The target is the CRISPR processing complex protein CasB.

Target sequence: MREQEFWSEEAKQKLRAWFCWLDDNRGDRARLRRAETPDDVVLTEPFFNFLRQMPESWARPWNLPIAAMVAAVLAHVKKDEDKDKKDKDKKSFAAQLASPKPGTDRPCMSEMRFQQLQKSRTPDEFFRRLIRAVKLADSHVNIISLADSIRRWMNEYRYGISLKPLDRLAVRWASDYYTSK

Starting minibinder sequence: SEEDRLLQALLAVPPELTLRILINILEHLTEEHRKAVAAFEAADGKDPEKRERVEKLQRMVDFAIRVIIRFLAS

Predicted starting complex, target first:
Amino acid sequence: MREQEFWSEEAKQKLRAWFCWLDDNRGDRARLRRAETPDDVVLTEPFFNFLRQMPESWARPWNLPIAAMVAAVLAHVKKDEDKDKKDKDKKSFAAQLASPKPGTDRPCMSEMRFQQLQKSRTPDEFFRRLIRAVKLADSHVNIISLADSIRRWMNEYRYGISLKPLDRLAVRWASDYYTSK
Amino acid sequence: SEEDRLLQALLAVPPELTLRILINILEHLTEEHRKAVAAFEAADGKDPEKRERVEKLQRMVDFAIRVIIRFLAS
Repeated sequence: MREQEFWSEEAKQKLRAWFCWLDDNRGDRARLRRAETPDDVVLTEPFFNFLRQMPESWARPWNLPIAAMVAAVLAHVKKDEDKDKKDKDKKSFAAQLASPKPGTDRPCMSEMRFQQLQKSRTPDEFFRRLIRAVKLADSHVNIISLADSIRRWMNEYRYGISLKPLDRLAVRWASDYYTSK
Repeated sequence: SEEDRLLQALLAVPPELTLRILINILEHLTEEHRKAVAAFEAADGKDPEKRERVEKLQRMVDFAIRVIIRFLAS
């Protein structure tokens, strides 16, 4: 119910549209990039512009922490991962972190850093580490997968892990990171 | 200023939508401030990082209230 309304196909499409809109509204992107924590954006014009472009549910008080982190993190993304591919053919965010750096066999984000990212203790810590991960992926990331990861991490932080193992972020990320070769 | 920029953006939107978003943001910040105060008090009022978070959230709550008042007065 709440999750179906929040993370709908409409929401995903609007998020993609807003991300593209930032290319013509670079001042908004620059201001969002200044955030040191997700809450730094909630009283800014760029965040208000973001919320106006998203479904109403994203402006609800209990969704604002996720909305703020999504907007602030995606401001650091330069390009959506291969938007010409169908969703099923796109690498997930975690799979992108496992992808080799150009000219090497090493992943963009080391296994140790990847495990530290997931084990973040607070949203502010997760936010900082997540921006670092985006930069290690050369800021070319699957923005829908990234936003879904933020949503799942924040829900686990607030409400605890799911009883369904396949819904847990740790399981999804491990599957994507370690099997993406 | 940041306050003036936000107010200008808000005045370009239907008033009921704008007010609802502002109230939702104030509700969120009020709850975060309440949690920060509780965490600071649980540390016996001796954790400077927690003190800083309480003060930052208080300033943000005050800012949100000022924006709402100015929006309603406009």

All structures and binding outcomes described here are computed predictions, not measurements.

Does changing the binder's arginine 5 to histidine and leucine 6 to valine bring stronger binding than the starting design's? No, predicted binding weakens. In the first helix, His5 sheds a like-charge approach to target Arg31, and Val6 settles against target Phe48, which leucine only grazed. Elsewhere, binder His28 and Met60 lose hydrophobic contacts, which may outweigh those gains.

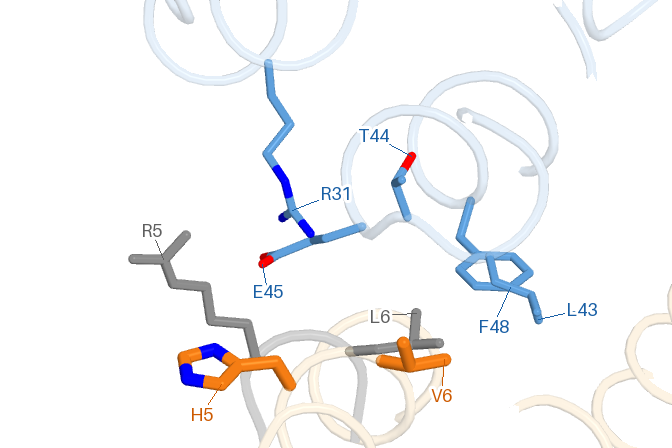
Leucine 6 to valine and arginine 5 to histidine near target Arg31, Glu45 and Phe48, with old side chains gray, new ones orange and target residues blue. The close-ups each come from a single predicted structure, whose polar contacts are dashed; a bond that most other predictions lack is treated as absent in the text.

Is the threonine 18 to alanine mutant expected to keep, gain or lose binding? It is likely to gain a great deal, and becomes the best design so far. Either side chain on this second-helix position only brushes target Phe48, but binder Arg5, Ala9 and Ile21 gain contacts with target Glu45, Phe48 and Arg52, respectively. Small, helix-friendly alanine may let the helices seat better.

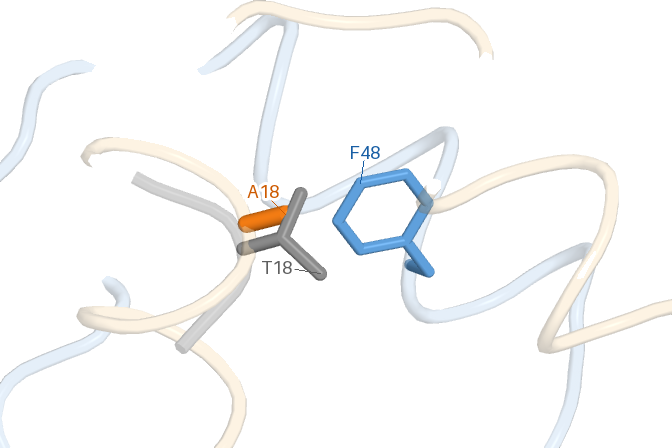
Threonine 18 to alanine beside target Phe48.

Is a mutant adding leucine 10 to alanine going to bind worse? No, it is predicted to bind better, and the substitution is carried forward. This first-helix position still touches target Phe48, while binder Leu6 now meets target Leu43 and binder Leu22 reaches Phe48. Removing bulk seems to let the neighbors close in.

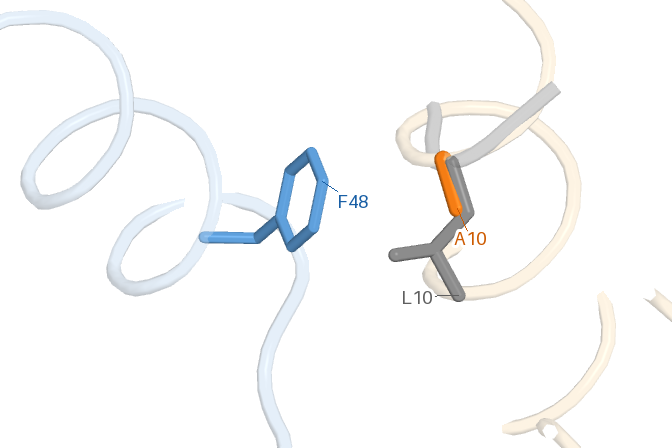
Leucine 10 to alanine beside target Phe48.

Is binding impaired by alanine 9 to leucine together with asparagine 24 to glutamate? Yes, severely, according to the prediction. Leu9 extends to target Asn49, while Glu24 trades a hydrogen bond to the backbone of target Ala59 for one to that of Arg60. Either added bulk or the loss of asparagine's hydrogen-donating amide could be responsible.

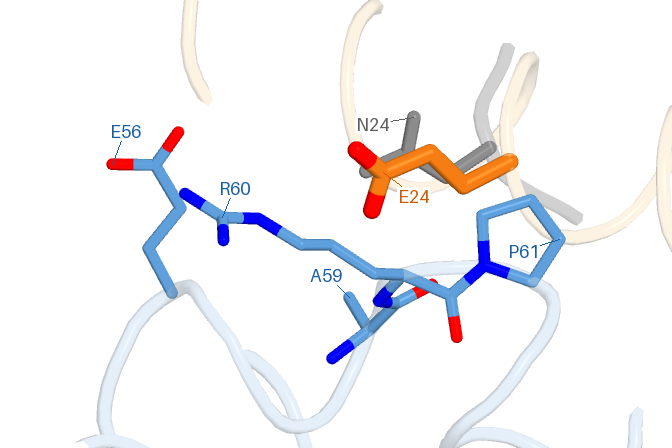
Asparagine 24 to glutamate near target Ala59, Arg60 and Pro61.

Do leucine 6 to arginine and alanine 64 to leucine strengthen binding? No, computed binding weakens sharply. Leu64, on the third helix, makes fuller contact with target Leu43, but Arg6 leaves target Leu43 and Phe48 and approaches target Arg31, which loses its salt bridge to binder Glu2. Charge repulsion is a plausible cause, though neither substitution is tested alone.

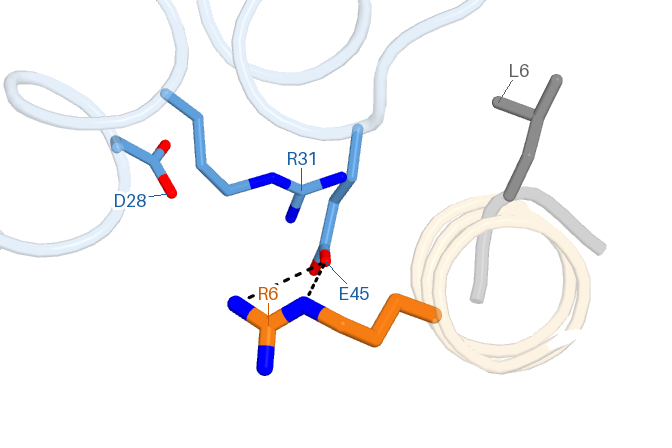
Leucine 6 to arginine near target Asp28, Arg31 and Glu45, with the old binder laid onto the new pose.

Should we expect the isoleucine 23 to glutamine mutant to keep, gain or lose binding? It is likely to keep it, and the best design so far stands. Neither side chain makes lasting contact with the target from this second-helix position, which probably explains the tolerance.

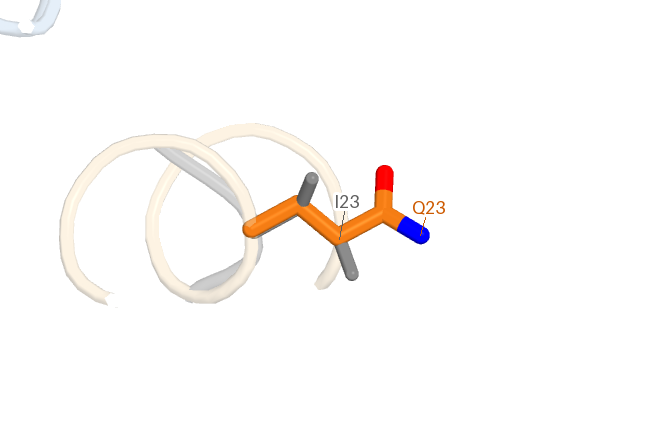
Isoleucine 23 to glutamine, with no target residue close enough to draw.

Will a mutant with isoleucine 21 to glutamine and phenylalanine 63 to serine bind worse? Yes, far worse in the prediction. Ile21 lies against target Phe48, Leu51 and Arg52, whereas glutamine retains only Phe48. Ser63 scarcely reaches target Leu43, where the phenylalanine ring rested. Both substitutions put polar groups opposite hydrophobic surface, and either may account for the loss.

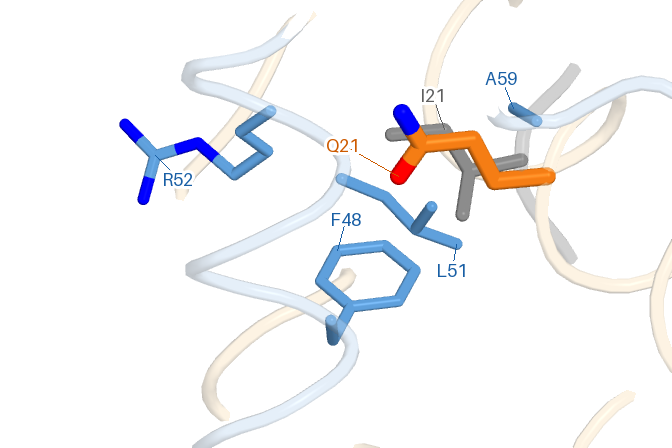
Isoleucine 21 to glutamine near target Phe48, Leu51 and Arg52.

Is binding impaired by alanine 9 to tryptophan? Yes, predicted binding is greatly impaired. Tryptophan keeps alanine's contacts with target Glu45 and Phe48 and adds a hydrogen bond to target Asn49, yet binder Ala10 and Val13 both come away from Phe48. The large ring appears to act as a wedge, costing more than its new bond repays.

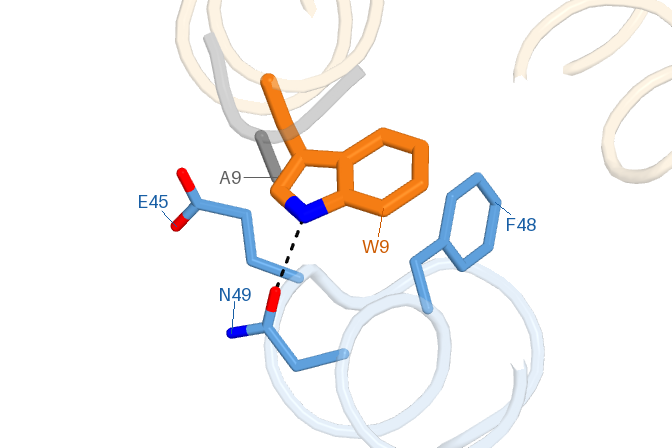
Alanine 9 to tryptophan near target Glu45, Phe48 and Asn49.

Does leucine 22 to threonine give stronger binding than the best design so far? No, much weaker binding is predicted. Leucine reaches from the second helix to target Phe48, while the shorter, more polar threonine only skims it. Binder Ile25 and His28 gain contacts elsewhere, but these apparently cannot replace hydrophobic cover for that ring.

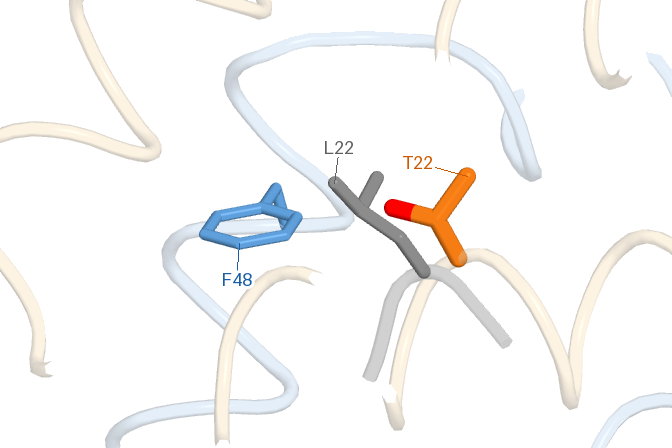
Leucine 22 to threonine beside target Phe48.

Is the glutamate 2 to aspartate mutant expected to keep, gain or lose binding? It is likely to keep it, and Glu2 stays. Both acids form a salt bridge from the start of the first helix to target Arg31, suggesting that side-chain length matters little here.

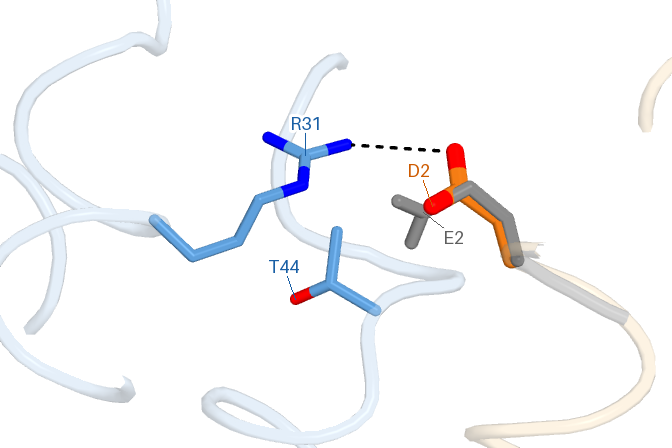
Glutamate 2 to aspartate near target Arg31 and Thr44.

Is a mutant with histidine 28 to asparagine and phenylalanine 63 to isoleucine going to bind worse? No, it is modelled to bind about equally, and is not carried forward. Asn28 keeps contact with target Pro61 and Leu64, loses Pro65 and gains a hydrogen bond to the Pro61 backbone. Ile63 still rests on target Leu43, so an aromatic ring seems unnecessary there.

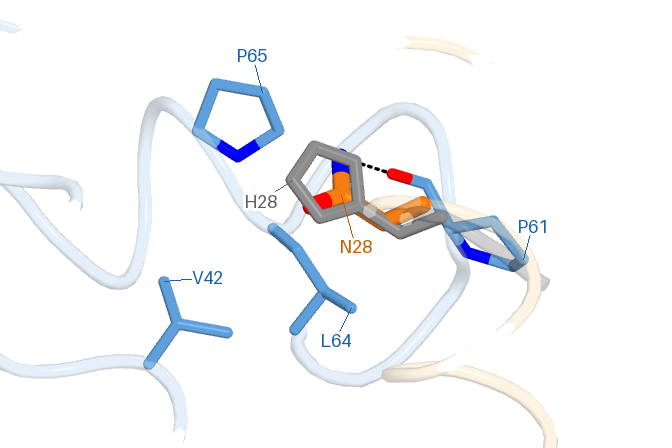
Histidine 28 to asparagine near target Pro61, Leu64 and Pro65.

Is binding impaired by isoleucine 23 to glutamine combined with isoleucine 69 to serine? Not at all; it is predicted to improve, and both substitutions join the best design so far. Neither position has a stable target contact before or after, so the contacts do not explain the gain. Gln23 alone was neutral, which points to Ser69, on the third helix, or to the pairing.

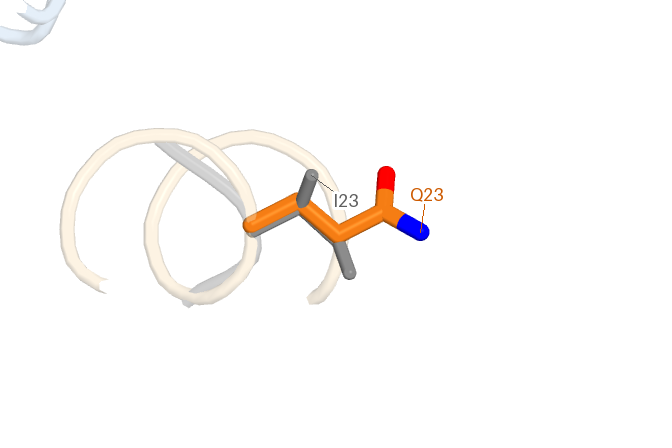
Isoleucine 23 to glutamine, with no target residue near enough to show.

Does alanine 9 to threonine bring stronger binding? No; computed binding roughly matches the best design so far, which keeps its alanine. Threonine preserves the contact with target Phe48 and adds one with target Glu45. A modest increase in size seems to fit where tryptophan does not.

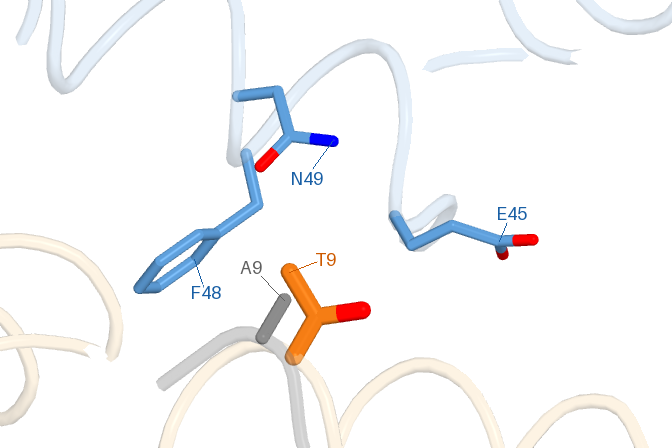
Alanine 9 to threonine near target Glu45, Phe48 and Asn49.

With leucine 6 to methionine and asparagine 24 to tyrosine, is the binder expected to keep, gain or lose binding? It is likely to lose binding. Met6 holds target Leu43 but lets go of Phe48. Tyr24 spreads onto target Glu56 and Arg60, hydrogen bonding to Glu56 instead of the Ala59 backbone. Both mutants lacking that backbone bond fare poorly, though each carries a second substitution.

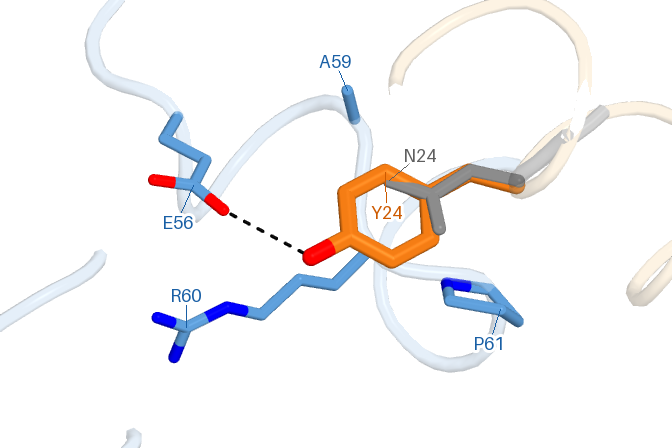
Asparagine 24 to tyrosine near target Glu56, Ala59, Arg60 and Pro61.

Will the leucine 6 to isoleucine mutant bind worse? No, about equally by prediction, so leucine remains. Isoleucine stays on target Leu43 and exchanges Phe48 for Thr44 and Glu45, while binder Glu2 gains a hydrogen bond to the Glu45 backbone. The gains and the loss may cancel.

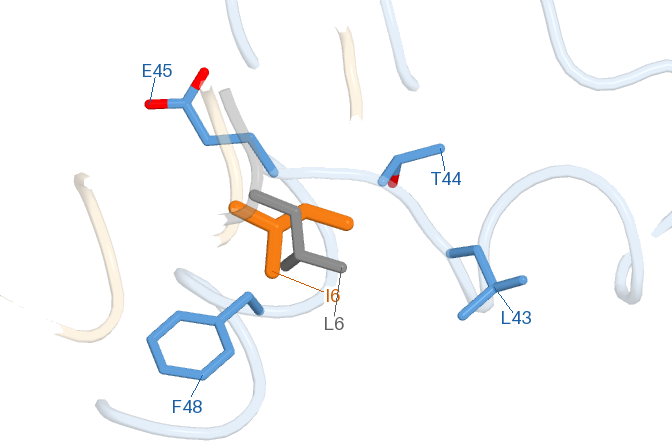
Leucine 6 to isoleucine near target Leu43, Thr44, Glu45 and Phe48.

Is binding impaired by alanine 18 to glycine? No, predicted binding is preserved, and alanine is retained. Both residues only graze target Phe48. Since glycine favors helices poorly, alanine's earlier advantage over threonine probably owes more to small size than to helix stability.

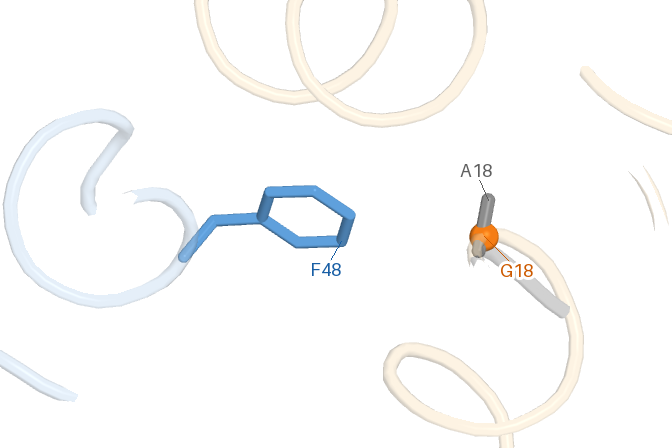
Alanine 18 to glycine beside target Phe48.

Do leucine 6 to valine and isoleucine 21 to valine produce stronger binding? No, modelled binding falls steeply. Val6 touches target Thr44 in place of Leu43 and Phe48, and Val21 keeps target Phe48 but loses Leu51 and Arg52. The two effects cannot be separated, but together they suggest that hydrophobic side chains also need enough reach.

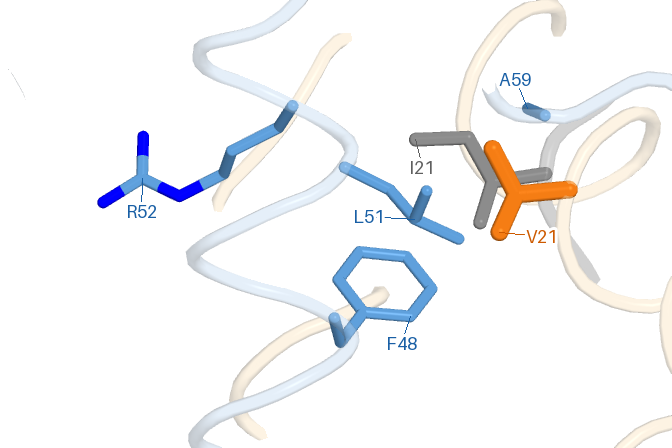
Isoleucine 21 to valine near target Phe48, Leu51 and Arg52.

Is a mutant with alanine 10 to glycine and leucine 29 to tyrosine expected to keep, gain or lose binding? It is likely to keep it, and neither substitution is adopted. Gly10 nearly loses touch with target Phe48. Tyr29 retains target Leu43, adds Val42 and hydrogen bonds to Asp39, while binder Arg53 and Lys56 lose their salt bridges. These changes appear to balance.

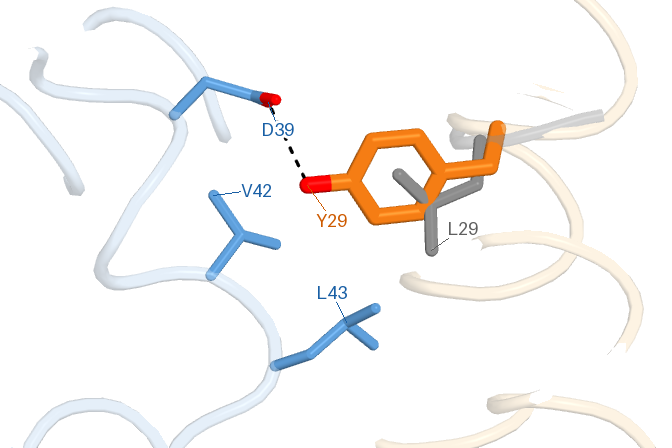
Leucine 29 to tyrosine near target Asp39, Val42 and Leu43.

The best design overall combines leucine 10 to alanine, threonine 18 to alanine, isoleucine 23 to glutamine and isoleucine 69 to serine. It is predicted to bind far better than the start, with a confidently modelled interface.

Final sequence: SEEDRLLQAALAVPPELALRILQNILEHLTEEHRKAVAAFEAADGKDPEKRERVEKLQRMVDFAIRVISRFLAS

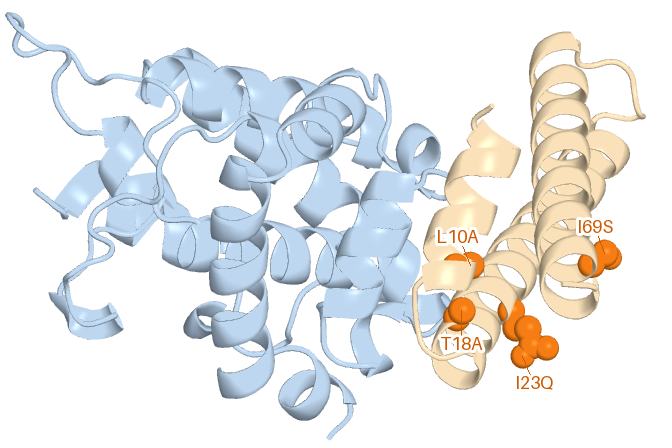
The final complex, with the target pale blue, the binder pale orange and side chains that differ from the start as orange spheres.

Against CasB, the predictions favor a close hydrophobic fit around target Phe48 and Leu43. That means small residues at binder positions 9, 10 and 18, longer hydrophobic ones at 6, 21 and 22, and nonpolar surface at 29, 60 and 63 to cover Leu43.

Around this patch, the favored design pairs binder Glu2 with target Arg31, where aspartate also serves, and binder Arg20, Arg53 and Lys56 with target Glu56, Asp39 and Asp40, respectively. Binder Asn24 bonds to the backbone of target Ala59, and binder positions 23 and 69, away from the target, do well as a polar pair.

The predictions most clearly disfavor a very bulky residue at binder position 9 and a short polar one at 22. With less certainty, because the substitutions come in pairs, they also argue against positive charge at 6, replacing Asn24, and shorter or more polar side chains at 6 and 21 or serine at 63.